Interviewer: The target is a competence protein from an unclassified Treponema, possibly just one domain of it: MISEAAEDLYGLLKACSFRLAAAESCTTGSISVAFAEIPGASKVFWGSFVCYSNDAKSRMLGIDEAIIRKAGAASGEVALAMAEGILAASGADYAVATTGVAGPEGDGTDVPIGTVWLAVVRRAERTDASSGVTCRRYEGDRNAIRDRATEDALRLVAARIRKDGMLSRDSSRIPADVILP

The starting minibinder is: MTKEEIKEIYNKGAKKYGFPSYDDIKDESDKKFIEFLFDLYEEGVLKTYEDVEFIIMMYLDNR

Modelled complex:
């Protein structure tokens, strides 16, 4: 459930003193809404840009429109660029981006309805695109796809923070007793 | 990465440090670590052999 994923992520961000920022396309602000349900979320959630159109992605996040045109809005390249863009704009410790095809119509490409790219990046980290992006294929109507993508975005951030803690990439900020069972 | 590859890495580490193999785990903390590890796998964040190996070896070395 979205609320459970948001509470888990909130607890983790709070315990580590991390801030999260979001760049939302197909989730249309649902990540922000999930944090709005949590008292005190402003301590850990910077906010989000809802970058629905390609022009919005370019103007709000500084994404080169040529990349969007070549790769398509629903792509790993654009998802990563969105996460990098919101990370840079916010100065957050982690950023998450969502872009995909929620339907009921396609986006004019061969990308199947229900395809959503999720990206998570950490500030000051140089990782390749494959380590920062995940593609999911969801079933159901537009609302189901949006809700599943929202839940998975939150879970992916939490899993990424836990992985980073286990790799000792910042043990001073990600204590073992926060991530290990 | 596959679940079978993760189990193989775990078994290599368990043998090195003198702990039971994956199929023989009885310790509750070890079971919780395995659950944690597979939760990370299911979320898609475990992408490289080297990352998985490091996480397992660090756990077993500090167990």
């Amino acid at each position: 459930m979205i609320s459970e994923a948001a509470e888990d992520l909130y607890g983790l961000l709070k315990a580590c003193s991390f801030r999260l920022a979001a760049a939302e396309s197909c989730t249309t602000g649902s990540i922000s809404v999930a944090f709005a349900e949590i008292p005190g979320a402003s301590k850990v959630f910077w906010g989000s840009f809802v970058c629905y159109s390609n022009d919005a992605k370019s103007r709000m996040l500084g994404i080169d429109e040529a990349i969007i045109r070549k790769a398509g809005a629903a792509s790993g390249e654009v998802a990563l660029a969105m996460a990098e863009g919101i990370l840079a704009a916010s100065g957050a410790d982690y950023a998450v981006a969502t872009t995909g095809v929620a339907g009921p119509e396609g986006d004019g490409t061969d990308v199947p309805i229900g395809t959503v790219w999720l990206a998570v990046v950490r500030r000051a980290e140089r990782t390749d695109a494959s380590s920062g992006v995940t593609c999911r294929r969801y079933e159901g109507d537009r609302n189901a796809i949006r809700d599943r993508a929202t839940e998975d975005a939150l879970r992916l951030v939490a899993a990424r923070i836990r992985k980073d803690g286990m790799l000792s990439r910042d043990s001073s900020r990600i204590p073992a007793d926060v991530i290990l069972p | 990465m596959t679940k079978e590859e993760i189990k193989e890495i775990y078994n290599k580490g368990a043998k090195k440090y003198g702990f039971p193999s994956y199929d023989d785990i009885k310790d509750e903390s070890d079971k919780k670590f395995i659950e944690f590890l597979f939760d990370l796998y299911e979320e898609g964040v475990l992408k490289t052999y080297e990352d998985v190996e490091f996480i397992i070896m660090m756990y077993l070395d500090n167990r």

Designer: All structures and binding effects here are computed estimates that experiments would have to confirm.

Interviewer: The first round is Val45Glu in the binder. What happens?

Designer: It is a far poorer predicted binder, so the starting design stays. Val45, in a loop, rests against the target's Ala159 and Lys163 and makes a backbone hydrogen bond to Lys163. The glutamate variant has no reliable pose, leaving the cause unclear.

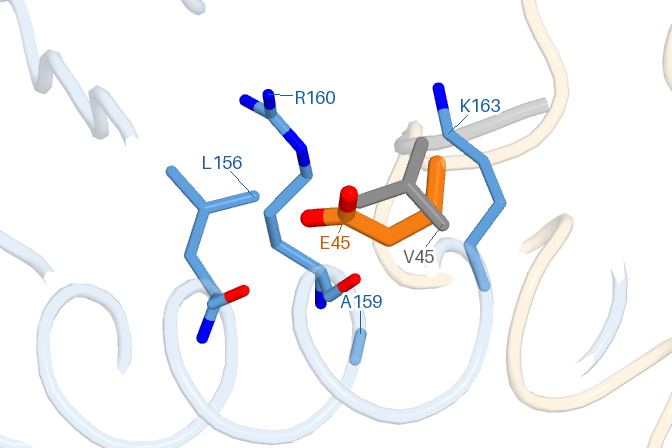
Val45Glu overlaid on the earlier pose near Ala159 and Lys163, with the old side chain gray, the new one orange and target residues blue. Only one of the repeated predictions is pictured each time, with dashes for its possible hydrogen bonds; a bond that most other predictions lack is treated as absent in the text.

Interviewer: What about Leu40Met + Glu43Phe, both in the binder's second helix?

Designer: The pair is far superior by the score and is carried forward. Met40 keeps leucine's contacts with the target's Ala159 and Lys163 and adds Arg162 and Met166. Phe43 gives up a backbone hydrogen bond to Arg136 but lies against Arg136, Asp152, Arg155 and Leu156, while the binder's Asp39 gains a salt bridge to Arg155. Broader packing probably helps, though neither replacement can take the credit alone.

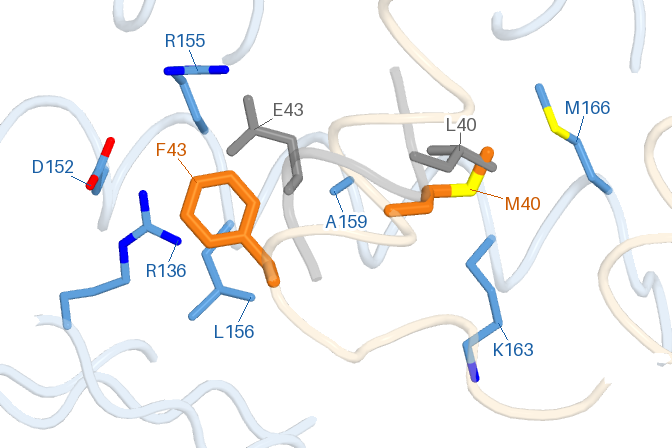
Leu40Met + Glu43Phe with the target's Arg136, Arg155, Leu156 and Met166.

Interviewer: And Lys32Glu, earlier in that helix?

Designer: That gives a far poorer predicted binder and is dropped. Lys32 leans on the target's last residue, Pro181, and the variant cannot be placed with confidence. An acid may be unwelcome near the chain's terminal carboxylate.

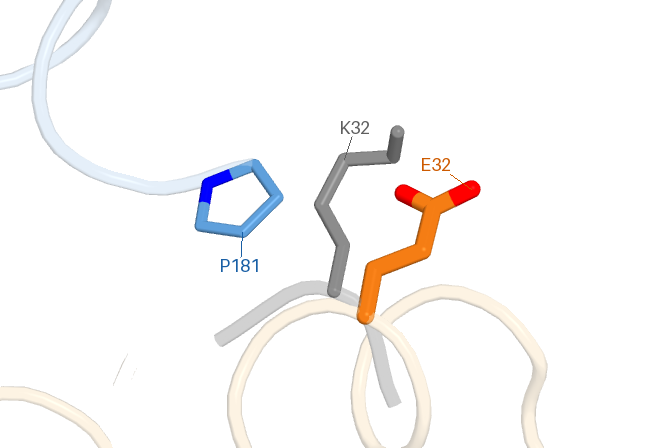
Lys32Glu beside the target's Pro181.

Interviewer: How does Met40Ala + Ile55Asn fare?

Designer: By the score it is far inferior, so both are discarded. Ala40 only grazes the target's Ala159, where methionine reached four residues. In the third helix, Asn55 keeps isoleucine's contact with the target's Met166 but loses Leu167, and the pose shifts. Both replacements remove hydrophobic surface, a plausible reason for the loss.

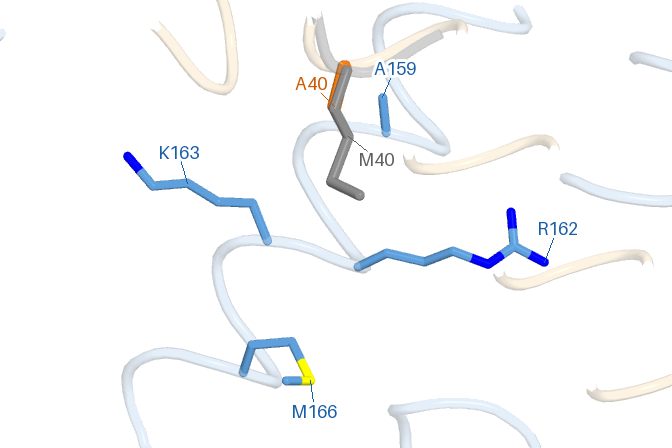
Met40Ala near the target's Ala159, Arg162, Lys163 and Met166.

Interviewer: Suppose the side chains grow, with Phe43Trp + Ile55Phe?

Designer: This is a far poorer predicted binder too, and is set aside. With no dependable pose, it is unclear what becomes of Phe43's packing around the target's Arg155 and Leu156, or Ile55's on Met166 and Leu167. Either larger ring might fit badly.

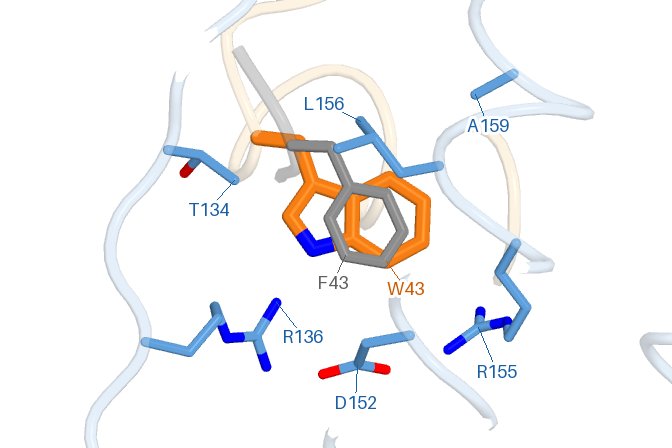
Phe43Trp among the target's Arg136, Asp152, Arg155 and Leu156.

Interviewer: What comes of Glu42His + Phe54Leu?

Designer: The variant is far inferior by the score and is not kept. Glu42, in the second helix, only brushes the target's Thr134 and Arg136, while Phe54, in the third, sits against Leu167. The new pose is uncertain, and those modest contacts do not explain so large a drop.

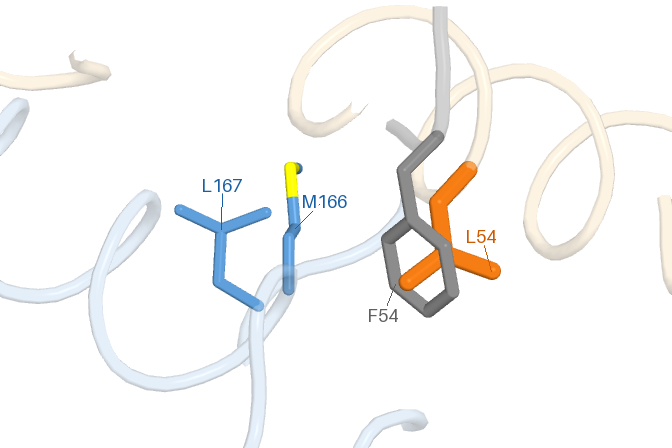
Phe54Leu overlaid on the earlier pose, by the target's Met166 and Leu167.

Interviewer: Next is Phe43Leu + Leu46Met.

Designer: A far poorer predicted binder results, with no trustworthy pose, so the best design so far stands. Leu46, in the loop, hardly reaches the target's Lys163 and Leu167, whereas Phe43 covers four target residues. That makes losing the ring the likelier cause, though this pair cannot establish it.

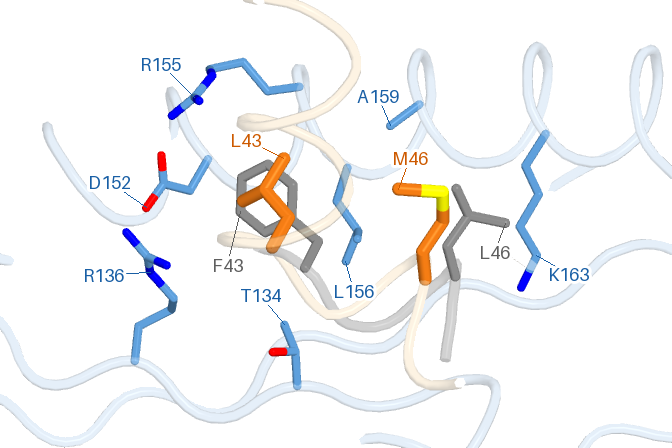
Phe43Leu + Leu46Met with the target's Arg136, Arg155, Leu156 and Lys163.

Interviewer: What does Asp39Gln do on its own?

Designer: It is far inferior by the score, so Asp39 stays. Glutamine still touches the target's Arg155 from the second helix, but being neutral it cannot form aspartate's salt bridge. The binder's Phe43 also loses contact with Arg136. I infer that the charge pair helps hold this helix in place.

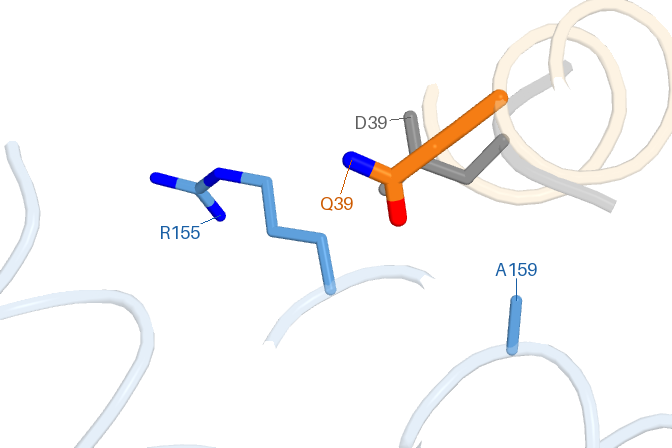
Asp39Gln near the target's Arg155 and Ala159.

Interviewer: And Phe36Leu + Phe54His?

Designer: Together they make a far poorer predicted binder and are dropped. Phe36, in the second helix, spans the target's Arg162 and Pro181, while leucine reaches only Arg162. His54 keeps the Leu167 contact and adds a hydrogen bond to Met166's backbone, but the binder's Ser29, Met40 and Phe43 each lose a contact. The shorter reach at 36 may contribute.

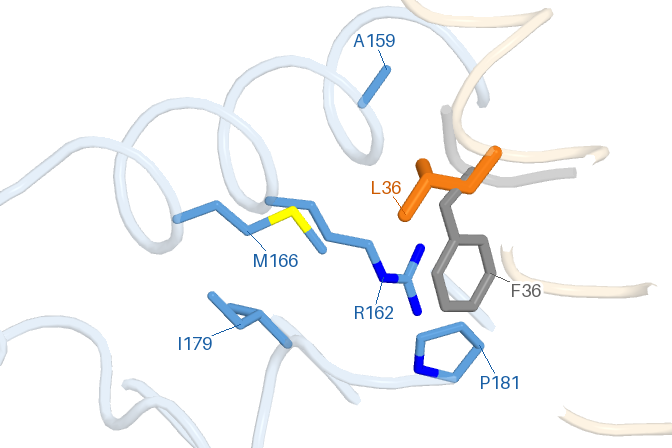
Phe36Leu with the target's Arg162, Met166 and Pro181.

Interviewer: What about Phe36Tyr + Phe54Asp, at the same positions?

Designer: This is a better predicted binder and becomes the best design so far. Tyr36 retains the packing against the target's Arg162 and Pro181 and adds a hydrogen bond to Arg162, as its hydroxyl allows. Asp54 scarcely meets Leu167, so a ring there appears dispensable in this setting. The binder's Asn62 also gains contact with the target's Leu180. Which replacement drives the gain is unresolved.

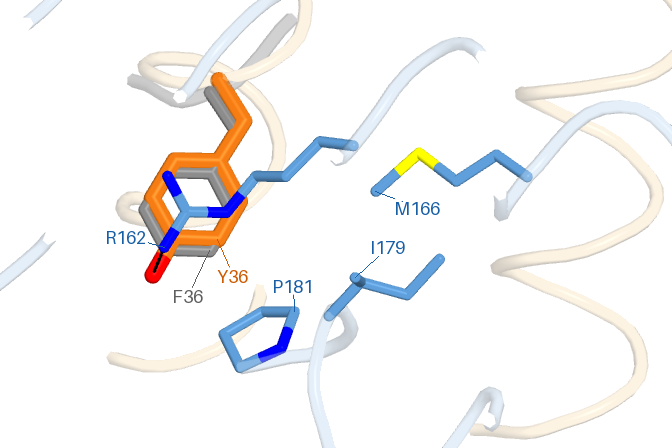
Phe36Tyr with the target's Arg162, Ile179 and Pro181.

Interviewer: How does Asp39Met + Tyr59Gln compare with that?

Designer: It is far inferior by the score, lacks a credible pose and is discarded. Methionine cannot make Asp39's salt bridge to the target's Arg155, and glutamine removes the third-helix ring that rests on Pro181. The result fits the earlier loss of charge at 39, but either could matter.

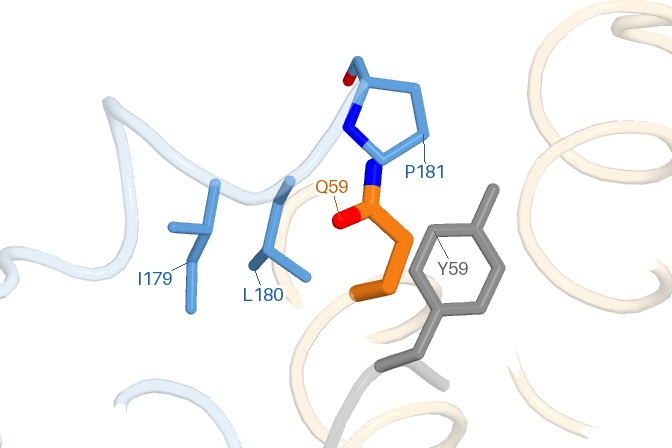
Tyr59Gln overlaid on the earlier pose, near the target's Leu180 and Pro181.

Interviewer: Back in the loop, what does Val45Asp do?

Designer: It is about level by the score, so valine stays. Val45 now touches the target's Ala159, Arg160 and Lys163. Aspartate forms a salt bridge with Arg160 and a backbone hydrogen bond to Lys163, but gives up Ala159. The binder's Glu42 also comes close to the target's like-charged Asp152. The gains and costs seem to cancel.

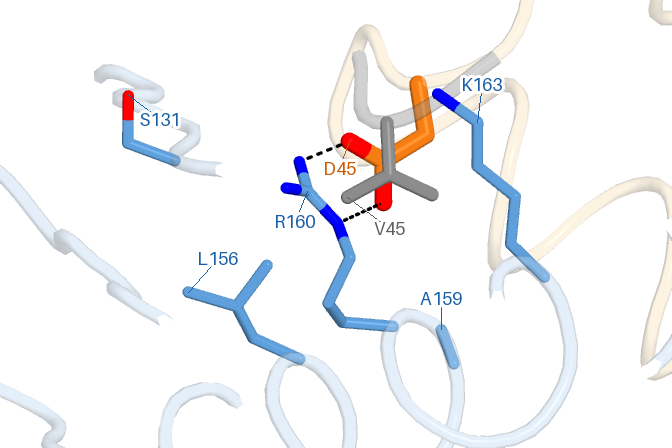
Val45Asp among the target's Ala159, Arg160 and Lys163.

Interviewer: And Phe33Met + Tyr36Phe, in the second helix?

Designer: That is a far poorer predicted binder, with no settled pose, and neither is kept. Phe33 lies against the target's Met166 and Pro181, and Tyr36 hydrogen-bonds to Arg162. Phenylalanine at 36 allowed a pose in earlier designs, so I suspect the lost ring at 33, without being able to separate the two.

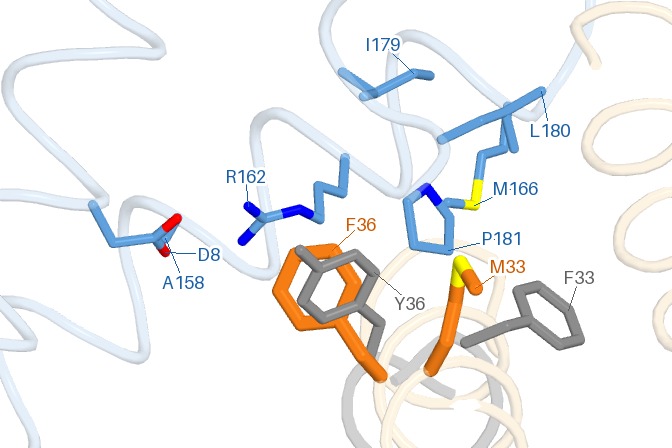
Phe33Met + Tyr36Phe overlaid on the earlier pose, by the target's Arg162, Met166 and Pro181.

Interviewer: What happens with Glu42Gln + Ile55Leu?

Designer: The score puts it as far inferior, so it is dropped. Glu42 has only marginal contact with the target's Thr134 and Arg136, while Ile55 nestles against Met166 and Leu167. No reliable pose emerges. The charge at 42 or isoleucine's branching could matter, but the contacts do not say which.

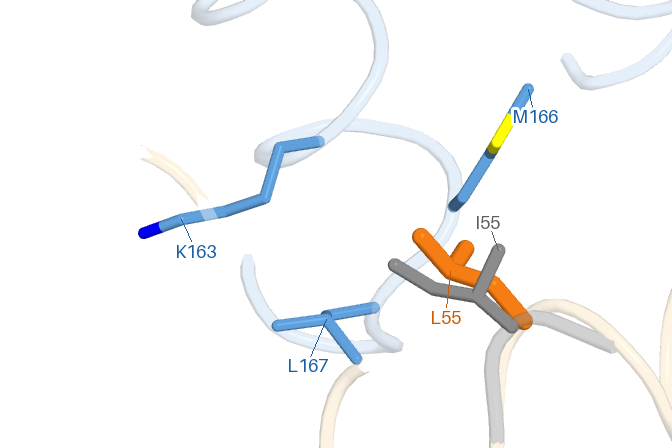
Ile55Leu overlaid on the earlier pose, beside the target's Met166 and Leu167.

Interviewer: What about Phe43Leu alone?

Designer: It is a far poorer predicted binder, again without a convincing pose, so Phe43 remains. This time the effect belongs to one position. Leucine is hydrophobic too, which suggests that the patch formed by the target's Arg136, Asp152, Arg155 and Leu156 needs the broad, flat face of the ring.

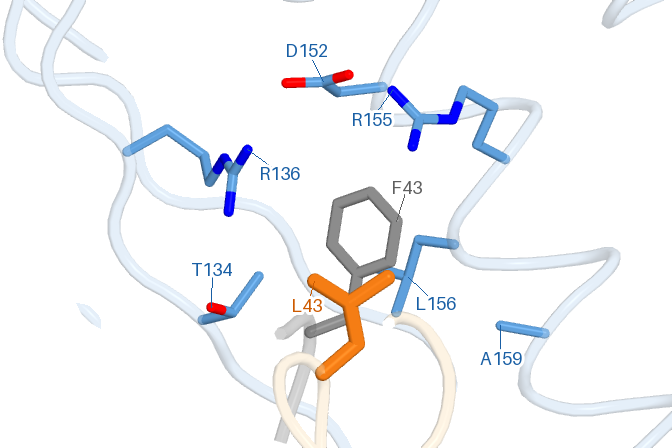
Phe43Leu overlaid on the earlier pose, among the target's Arg136, Asp152, Arg155 and Leu156.

Interviewer: And Val45Glu, this time on the best design so far?

Designer: Here it is a better predicted binder and is kept. Glutamate trades valine's contact with the target's Ala159 for Leu156, forms salt bridges with both Arg160 and Lys163, and makes the backbone hydrogen bond to Lys163. Its extra length probably explains the advantage over aspartate, which pairs only with Arg160. The same replacement did badly in the starting design, so its value depends on the intervening changes. Perhaps removing the binder's nearby Glu43 makes another acid tolerable.

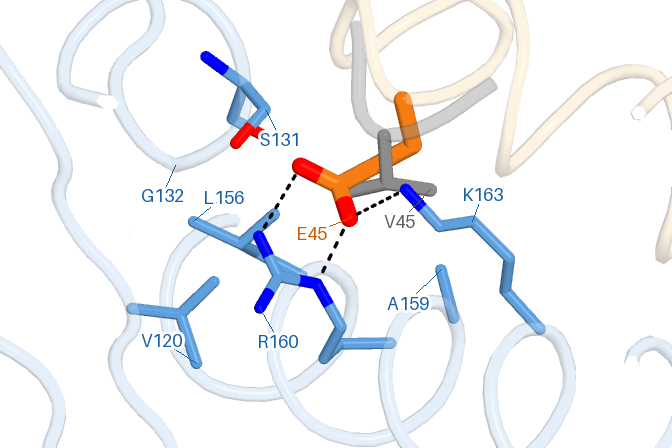
Val45Glu with the target's Leu156, Arg160 and Lys163.

Interviewer: Which design comes out best overall?

Designer: The one carrying Phe36Tyr + Leu40Met + Glu43Phe + Val45Glu + Phe54Asp, a far better predicted binder than the start, with a confidently modelled interface: MTKEEIKEIYNKGAKKYGFPSYDDIKDESDKKFIEYLFDMYEFGELKTYEDVEDIIMMYLDNR

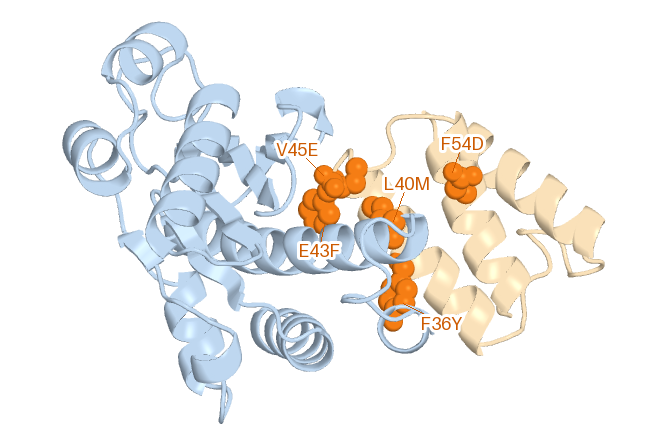
The final complex, with the target pale blue, the binder pale orange and side chains that differ from the start as orange spheres.

Interviewer: So what does this target want from a binder?

Designer: The predictions favor hydrophobic packing flanked by acids that meet the target's basic residues. On the binder, that means Phe43 against the target's Arg155 and Leu156, Met40 reaching Arg162, Lys163 and Met166, and Ile55 on Met166 and Leu167. The binder's aromatic Phe33, Tyr36 and Tyr59 gather around the target's Pro181, together with Lys32. Tyr36's hydrogen bond is absent from the final model, so its packing is the steadier feature.

For charge, the predictions favor the binder's Asp39 opposite the target's Arg155 and, once the other retained replacements are present, Glu45 between Arg160 and Lys163. The binder's Glu42 also ends up paired with Arg136 and Arg155.

They most clearly disfavor an acid at binder position 32, a neutral residue at 39 and leucine at 43. Shrinking 40, enlarging 43, altering 42 or 55, and removing the rings at 33, 36 or 59 also look risky, though that evidence comes only from paired replacements.